# Substitutions in a minibinder against a bacterial DNA methyltransferase

The target is a class I SAM-dependent DNA methyltransferase from Alphaproteobacteria; the sequence may be one domain of it.

Target sequence: MGKETGPEAILPSYEAEAAGWAQTRNQELWERPALEACVAGRAPGLRVLDLGCGSGQPIAEWFVARGDHVTGVDGAAAMVEEARRRVPRMEVIHADMRGLSLGQSFDIILAFNSFFHLSPDDQRAMFPVFAAHAAADARLLFTSGPDEGEAFGTVGDSPVYHASLAPRDYRAAMNAAGFEVIWFRPEDAELRGHSVWLARFRG

Starting binder, an 83-residue minibinder: MSEAEKMERFRRELVELGRAYREGRVSEDEKRERHAELMRKYAGVDVSPEEGRAMSDSELFDIVRRHWPGFDVFYLLFMKFRK

The two are predicted to dock like this:
């Protein structure tokens, strides 16, 4: 019996598991060094777009506590409900990040632990979407795998999918969309072994 | 040692095991055997190296997630344990 196992399975898996994942998510903010780098030298009151915001904790909540204005986007209705409950000061939109058009510009665009659930082609197509929502000098911060690949698996009985482009392909996509890479920290020990990109919008 | 400390040491050793695997320093069978050994050492879960070798990465991580519900299996399954 074939279960759906590609990128199309990720939203149903999140819908099925949302309350459990929201309740069991580790609240330790391992992302802090990356978030601090992203806001360095900039006063509170930034406009923040959090793509794949999940429950809003702990990342979106950190920005809210700093005094920034966070708009979260998540494709799973159950995650949107969790985010509204857990982080009421955040604006939350139930939408697919692919092809997103909010008609707004943001100073910070985040895609932590969300973007890599998209197929490689959908990931490439997201960079124009990031650019369309980027204010002058906007910062883009996202997680990836350390190198090119795809992975298929399950969490409980729910299929999940992950993909990553090669680092050079992310650089090319970012440059083509008008982003300048500030740094790439592959498998960084200070970020608990995660691979994280920070970029700046040139426009 | 607290449960939080056990989980963090387990995470650190799994990250290094995944790196060893991707760099070709351990085989897939050795990776799964070592994973089970770490689960026994830190989580007290009774999975022998032989049993662990016979399991998929997803199955091993499901056991870890049931033991430590806050443990982040997506990162380790998809980022550290594949080539």
């Amino acid at each position: 019996m074939g279960k759906e196992t590609g990128p199309e399975a990720i939203l149903p898996s999140y819908e099925a598991e949302a309350a459990g994942w929201a309740q069991t998510r580790n609240q330790e903010l391992w992302e802090r060094p990356a978030l601090e780098a992203c806001v360095a030298g900039r006063a509170p009151g930034l406009r923040v777009l959090d793509l794949g915001c999940g429950s809003g904790q702990p990342i979106a909540e950190w920005f809210v506590a700093r005094g920034d204005h966070v708009t979260g986007v998540d494709g799973a209705a159950a995650m949107v409900e969790e985010a509204r409950r857990r982080v009421p000061r955040m604006e939350v939109i139930h939408a697919d990040m692919r092809g997103l058009s909010l008609g707004q510009s943001f100073d910070i665009i985040l895609a932590f632990n969300s973007f890599f659930h998209l197929s490689p082609d959908d990931q490439r197509a997201m960079f124009p979407v990031f650019a369309a929502h980027a204010a002058a000098d906007a910062r883009l911060l996202f997680t990836s795998g350390p190198d090119e690949g795809e992975a298929f698996g399950t969490v409980g009985d729910s299929p999940v999918y992950h993909a990553s482009l090669a680092p050079r392909d992310y650089r090319a996509a970012m440059n083509a969309a008008g982003f300048e890479v500030i740094w790439f920290r592959p498998e960084d020990a200070e970020l608990r072994g995660h691979s994280v990109w920070l970029a700046r919008f040139r426009g | 040692m607290s449960e939080a400390e056990k989980m963090e040491r387990f995470r650190r050793e799994l990250v290094e095991l995944g790196r060893a695997y991707r760099e070709g320093r351990v085989s897939e069978d050795e990776k799964r055997e070592r994973h089970a050994e770490l689960m026994r050492k830190y989580a007290g879960v009774d999975v022998s190296p032989e049993e662990g070798r016979a399991m998929s990465d997803s199955e091993l991580f499901d056991i870890v997630r049931r033991h430590w519900p806050g443990f982040d299996v997506f990162y380790l399954l998809f980022m550290k344990f594949r080539k």

Every structure and outcome below is computed rather than measured: the effects are likely, but remain unverified.

## P69S

Flagging P69S, in a binder loop: probably looser than the running best, which at this point is the starting design. The model does not place either version confidently on the target, so there are no dependable contacts to compare. Serine is more flexible and more polar than proline, but whether that matters here cannot be read from the structure. The starting design stays in place.

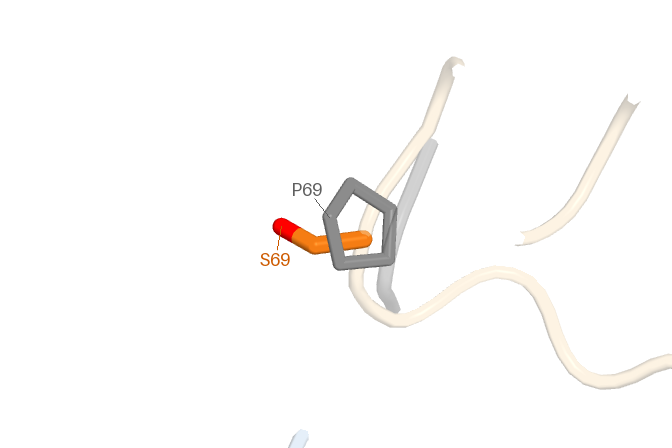
Close-up of P69S, with the old binder laid onto the new pose, the old side chain in gray and the new one in orange; no target residue is close enough to be drawn. In every panel, a dashed line is a polar contact in that particular model; the text counts only contacts that most of the models share.

## E8Y and R65T

This round pairs E8Y, in the binder's helix 1, with R65T, in its helix 4. The double variant's predicted binding underperforms the running best. Both substitutions remove a charge, but the complex is again placed without confidence, so the contacts offer no explanation. Nor can the loss be assigned to either position, since the two changes are made together. Neither is kept.

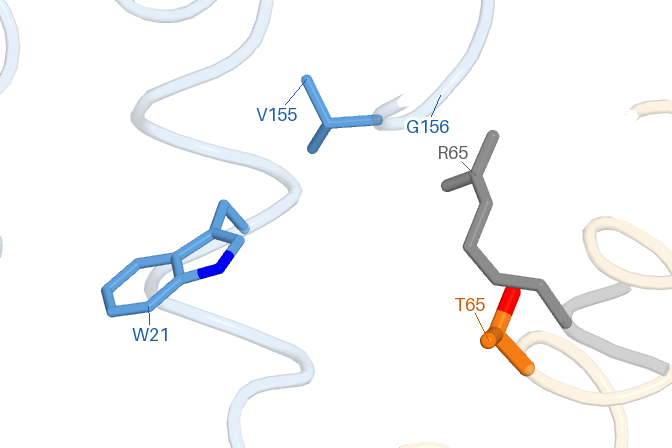
Close-up of R65T, with the target's Trp21, Val155 and Gly156.

## R19Q

The binder is changed by R19Q, in helix 1. What follows for predicted binding is impairment. Glutamine keeps much of arginine's length and polarity but loses its positive charge. With no reliable placement before or after, it is uncertain whether that charge was doing anything at the interface. Arg19 is retained.

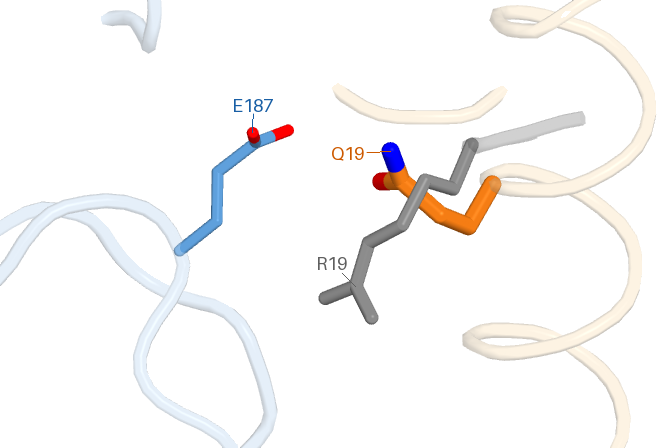
Close-up of R19Q, with the target's Glu187.

## D72Y and M79Q

Entry for the variant carrying D72Y, in a loop, and M79Q, in helix 5. Verdict: a binder predicted to be impaired. One substitution replaces an acid with a large aromatic ring, the other a greasy side chain with a polar one. The model still gives no trustworthy interface, and the round does not separate the two effects. The starting design remains the running best.

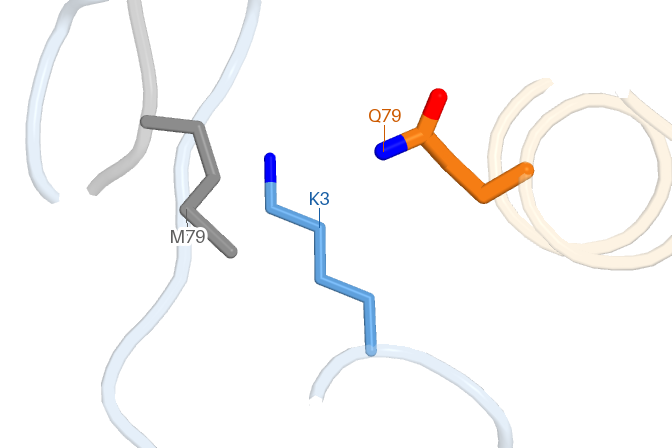
Close-up of M79Q, with the old binder laid onto the new pose and the target's Lys3 drawn.

## D62Y and F74Y

Here D62Y, in helix 4, is combined with F74Y, in helix 5. In the modelled complex with the target, this variant binds less favorably than the running best. The first change removes an acid; the second only adds a hydroxyl to an aromatic ring. Without a settled pose, neither can be singled out as the cause, and both are dropped.

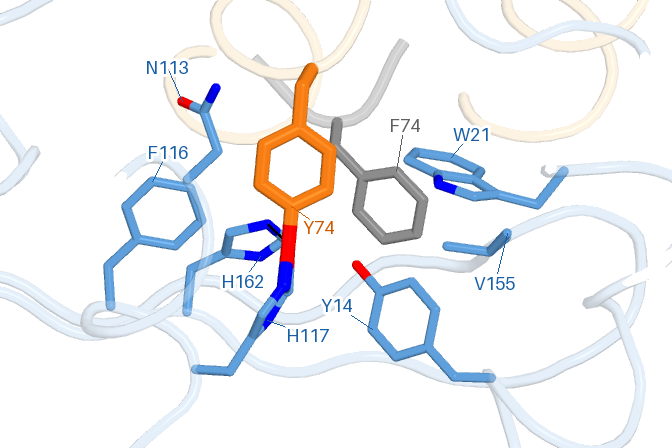
Close-up of F74Y, with nearby target residues including Trp21, Asn113, Phe116 and His162.

## K80A

K80A falls in helix 5, near the binder's C-terminal end. Next to the running best, the variant is predicted to bind the target better, and it becomes the new running best. The model now settles on a usable pose, yet Ala80 itself has no lasting contact with the target. The contacts therefore do not explain the gain; losing a long, charged side chain may help indirectly, but that is only a guess.

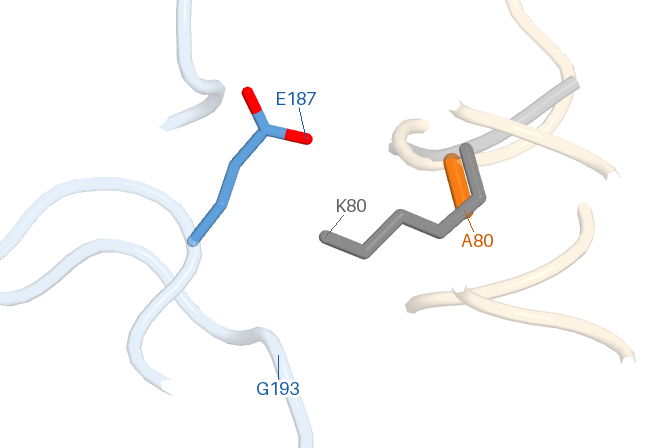
Close-up of K80A, with the target's Glu187 and Gly193.

## D62E

Flagging D62E, in helix 4: probably indistinguishable from the running best. Asp62 hydrogen-bonds through its side chain to the backbone of the target's Gly156, and Glu62 makes the same bond. Both residues are acidic and differ by little in length, which plausibly accounts for the tie. With nothing gained, Asp62 stays.

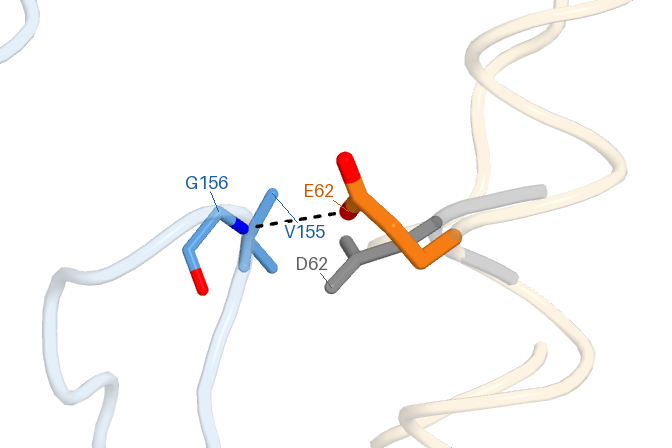
Close-up of D62E, with the target's Val155 and Gly156.

## R22V

The R22V variant's predicted binding underperforms the running best. In helix 1, Arg22 forms a salt bridge with the target's Glu187. Valine has no charge with which to replace it, and the model loses its confident placement of the binder. The likely reason is the loss of a positive partner for an acidic target residue. Arg22 is kept.

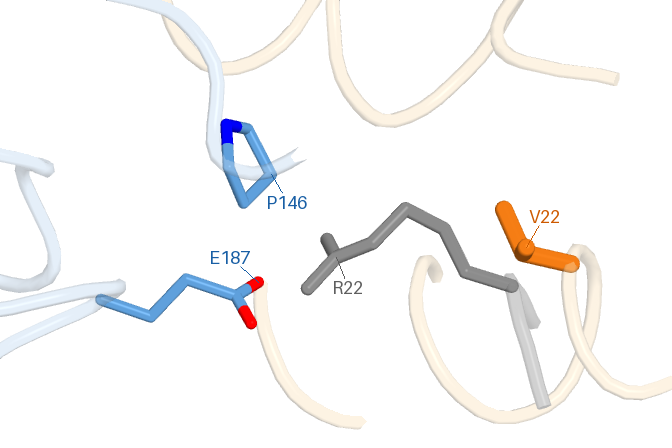
Close-up of R22V, with the target's Pro146 and Glu187.

## M79R

The binder is changed by M79R, in helix 5. What follows for predicted binding is severe impairment. Met79 lies against the target's Phe116, Ser144, Gly145 and His162, a largely uncharged surface. With arginine there, the confident pose disappears. A plausible reason is that a charged side chain suits this contact poorly where an apolar one fits. The running best still carries Met79.

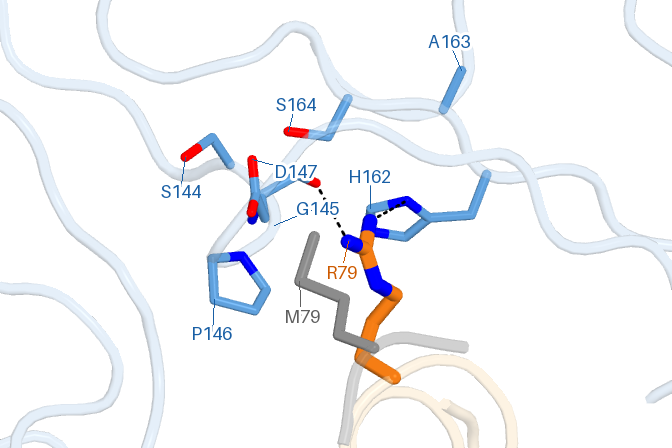
Close-up of M79R, with target residues including Ser144, Gly145, Pro146 and His162.

## F81I

Entry for the F81I variant, changed in the loop after helix 5. Verdict: a binder predicted to be greatly improved, and the new running best. Phe81 has no stable target contact, whereas Ile81 rests against the target's Gly149 and Glu150. The pose shifts as well: Ser58 now meets Thr154 and Leu77 meets His162, while Phe78 exchanges Ala151, Gly153 and Val155 for Pro146. Perhaps the smaller apolar side chain fits more closely here, though the wider shift may contribute as much.

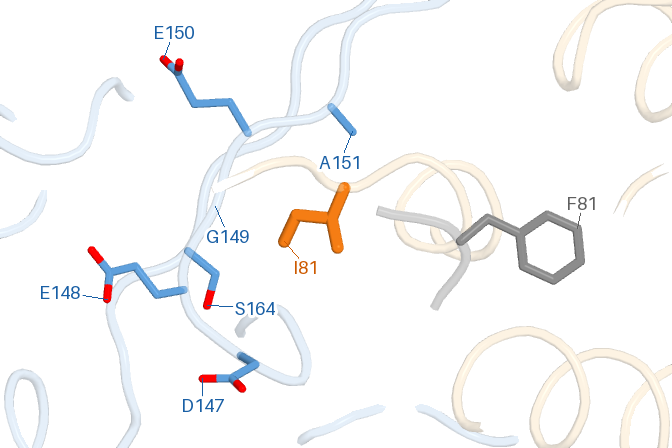
Close-up of F81I, with the old binder laid onto the new pose and target residues including Glu148, Gly149, Glu150 and Ala151.

## R82G

R82G alters the residue next to Ile81. In the modelled complex with the target, the variant binds less favorably than the running best. Arg82 has a salt bridge with the target's Glu4, lies against Phe152 and shares a backbone-to-backbone hydrogen bond with Glu150. Gly82 keeps only a marginal contact with Ala151. The pose moves, and Leu77, Phe78 and Ile81 lose contacts with His162, Pro146 and Gly149 respectively. Glycine has no side chain to supply either charge or bulk, a probable reason for the decline. Arg82 is retained.

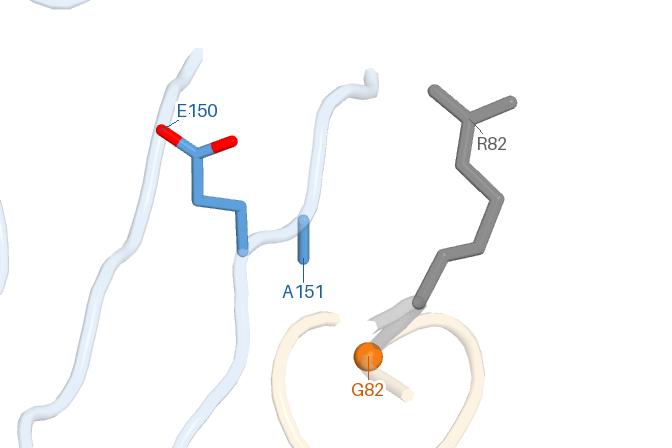
Close-up of R82G, with the old binder laid onto the new pose and the target's Glu150 and Ala151.

## F78M

Next to the running best, the F78M variant is predicted to bind the target better, and it takes over that position. This may seem surprising, because Phe78, in helix 5, covers a broad patch of the target: Phe116, Ser144, Gly145, Pro146, His162 and Ala163. Met78 only grazes Pro146. Elsewhere, however, Arg19 reaches Glu187, Val73 reaches Val160 and Leu77 reaches Ala151. Possibly the slimmer methionine lets these neighbors sit closer.

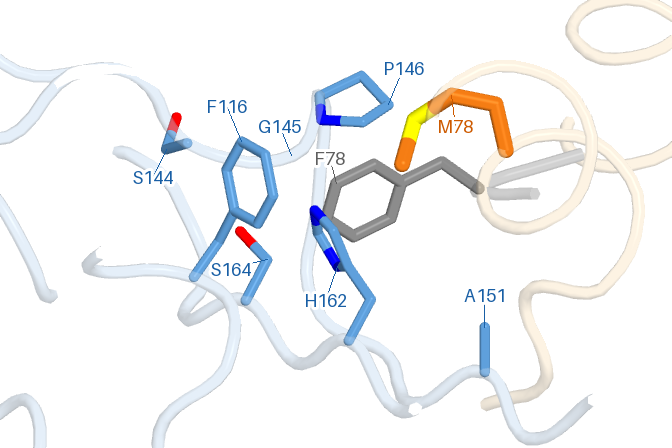
Close-up of F78M, with target residues including Phe116, Gly145, Pro146 and His162.

## F74D

Flagging F74D, in helix 5: probably much looser than the running best. Phe74 lies against the target's Phe116 and His194. Asp74 still touches both and adds a hydrogen bond to His194, and Val15 gains Glu187. Against this, Arg19 loses Glu187, and Val73 loses Val155 and Val160. The new polar bond apparently does not repay the loss of a large aromatic side chain and the contacts around it. Phe74 stays for now.

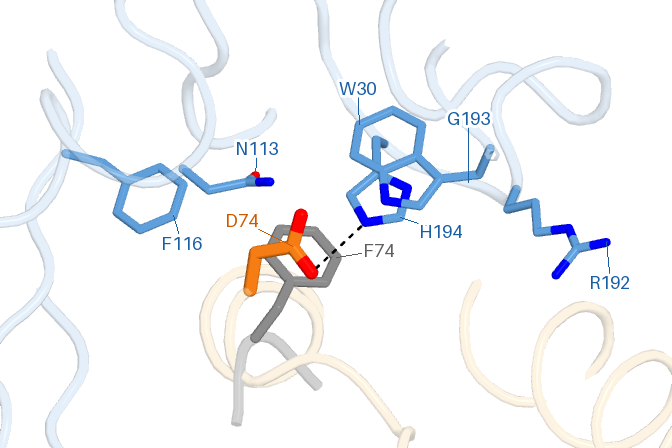
Close-up of F74D, with target residues including Asn113, Phe116, Arg192 and His194.

## R19A

The R19A variant's predicted binding parallels the running best. Arg19 lies along the target's Glu187 in helix 1; Ala19 hardly reaches it, and Arg22 loses its contact with Pro146. That so large a trim costs so little suggests that Arg19 contributes little in this pose, perhaps because Arg22 is also available to Glu187. The substitution is not adopted.

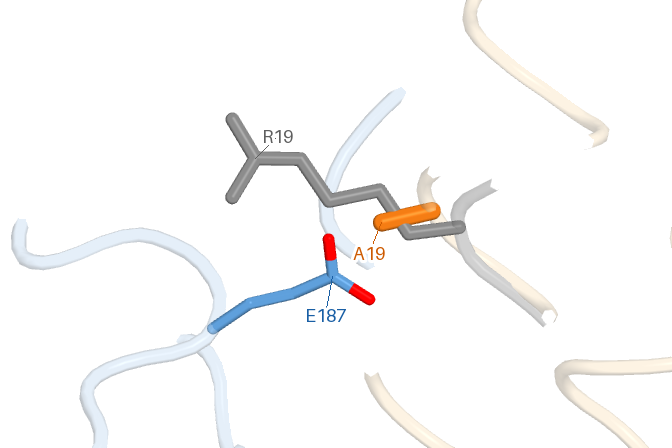
Close-up of R19A, with the target's Glu187.

## F74D and Y75L

F74D returns, now joined by its helix 5 neighbor Y75L. What follows for predicted binding is enhancement, and the pair enters the running best. Asp74 touches Phe116 and hydrogen-bonds to His194. Tyr75 had bonded to the backbone of the target's Arg192; Leu75 instead lies against His194. Asp72 also gains a hydrogen bond to His194, and Val15 a contact with Glu187, while Arg22, Ser58 and Val73 each lose one. Since F74D alone is predicted to be harmful, the benefit depends on its pairing with Y75L. A polar and an apolar side chain may share His194 well, but Y75L is never tested alone.

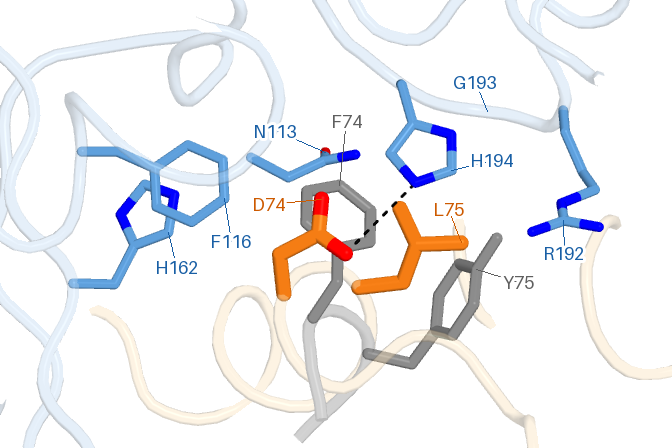
Close-up of F74D and Y75L, with target residues including Phe116, Arg192, Gly193 and His194.

## F61L

Entry for the F61L variant, changed in helix 4. Verdict: a binder predicted to be badly impaired. Phe61 makes only slight contact with the target's Thr154, and Leu61 makes none that lasts. The larger changes lie nearby: Ser58 and Asp62 lose their hydrogen bonds to the backbone of Thr154 and Gly156, and Val73 loses Val155. New contacts from Arg22, Leu75 and Met78 do not compensate. Phe61 probably matters mainly as a bulky support for its neighbors, and it is retained.

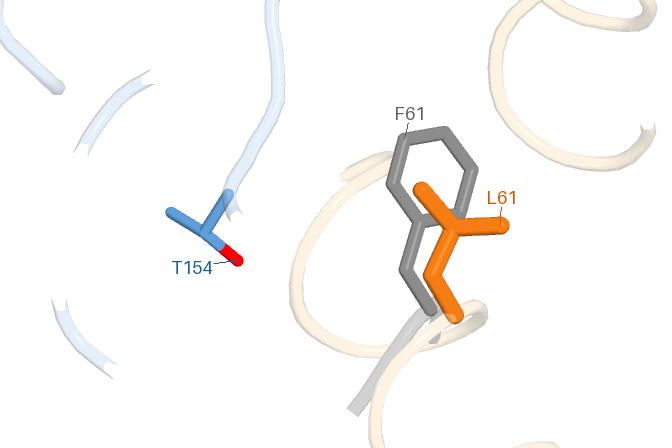
Close-up of F61L, with the target's Thr154.

## R22S

In the modelled complex with the target, the R22S variant binds far less favorably than the running best. Ser22 replaces the salt bridge to Glu187 with a hydrogen bond. Arg19 loses its own salt bridge to the same residue, and Ser58 its bond to the backbone of Thr154. Leu75 and Val15 gain Gly193, and Asp74 bonds to His162, without rescuing the prediction. As with valine, the missing positive charge is the likeliest reason. Arg22 stays.

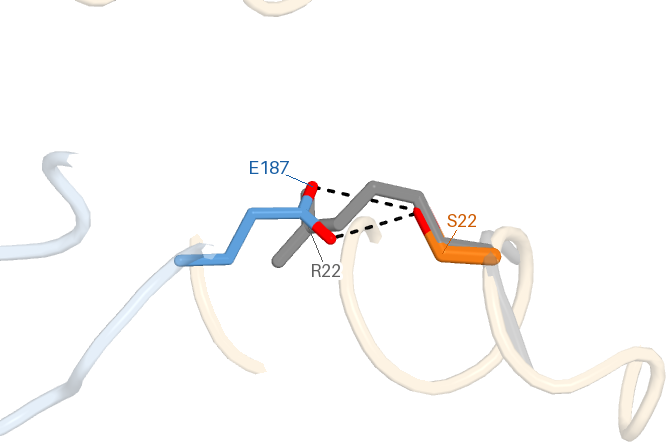
Close-up of R22S, with the old binder laid onto the new pose and the target's Glu187.

## The final design

The overall best is the variant that carries K80A, F81I, F78M, F74D and Y75L together. It is predicted to bind far better than the starting design, with a confidently modelled interface.

Final binder sequence: MSEAEKMERFRRELVELGRAYREGRVSEDEKRERHAELMRKYAGVDVSPEEGRAMSDSELFDIVRRHWPGFDVDLLLMMAIRK

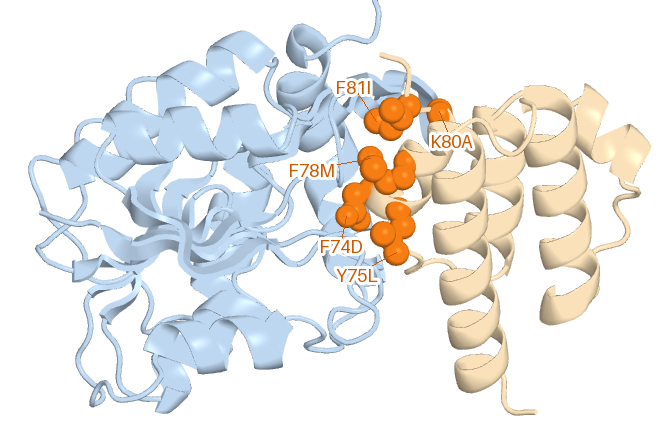
The whole final complex, with the target in pale blue, the binder in pale orange and the side chains that differ from the start as orange spheres.

## What this target wants from a binder

The predictions favor a positive charge facing the target's Glu187. Arginine at position 22 is the clearest case, since both valine and serine are worse there. Arg19 also forms a salt bridge in the final model, but its value is less certain: alanine was neutral in an earlier pose, and glutamine was worse before any pose was settled.

Along the target strands, helix 4 needs small or acidic side chains that bond to exposed backbone: Ser58 at Thr154, and Asp62 at Gly156, where glutamate serves equally well. Phe61 should stay large and aromatic, even though it hardly meets the target.

Helix 5 and the loop after it favor fitted apolar side chains: Leu77 against Ala151, Val160 and His162, methionine rather than phenylalanine at 78, and isoleucine rather than phenylalanine at 81. Polar or charged replacements at Met79 are best avoided, although glutamine was tested only alongside another change. Arg82 is worth keeping over glycine.

Around His194 and Arg192, the final model uses Asp72, Asp74 and Leu75. Aspartate at 74 is favored only together with leucine at 75, so the two should be treated as a unit. Arg11 sits close to the like-charged Arg192, an apparent flaw that remains untested.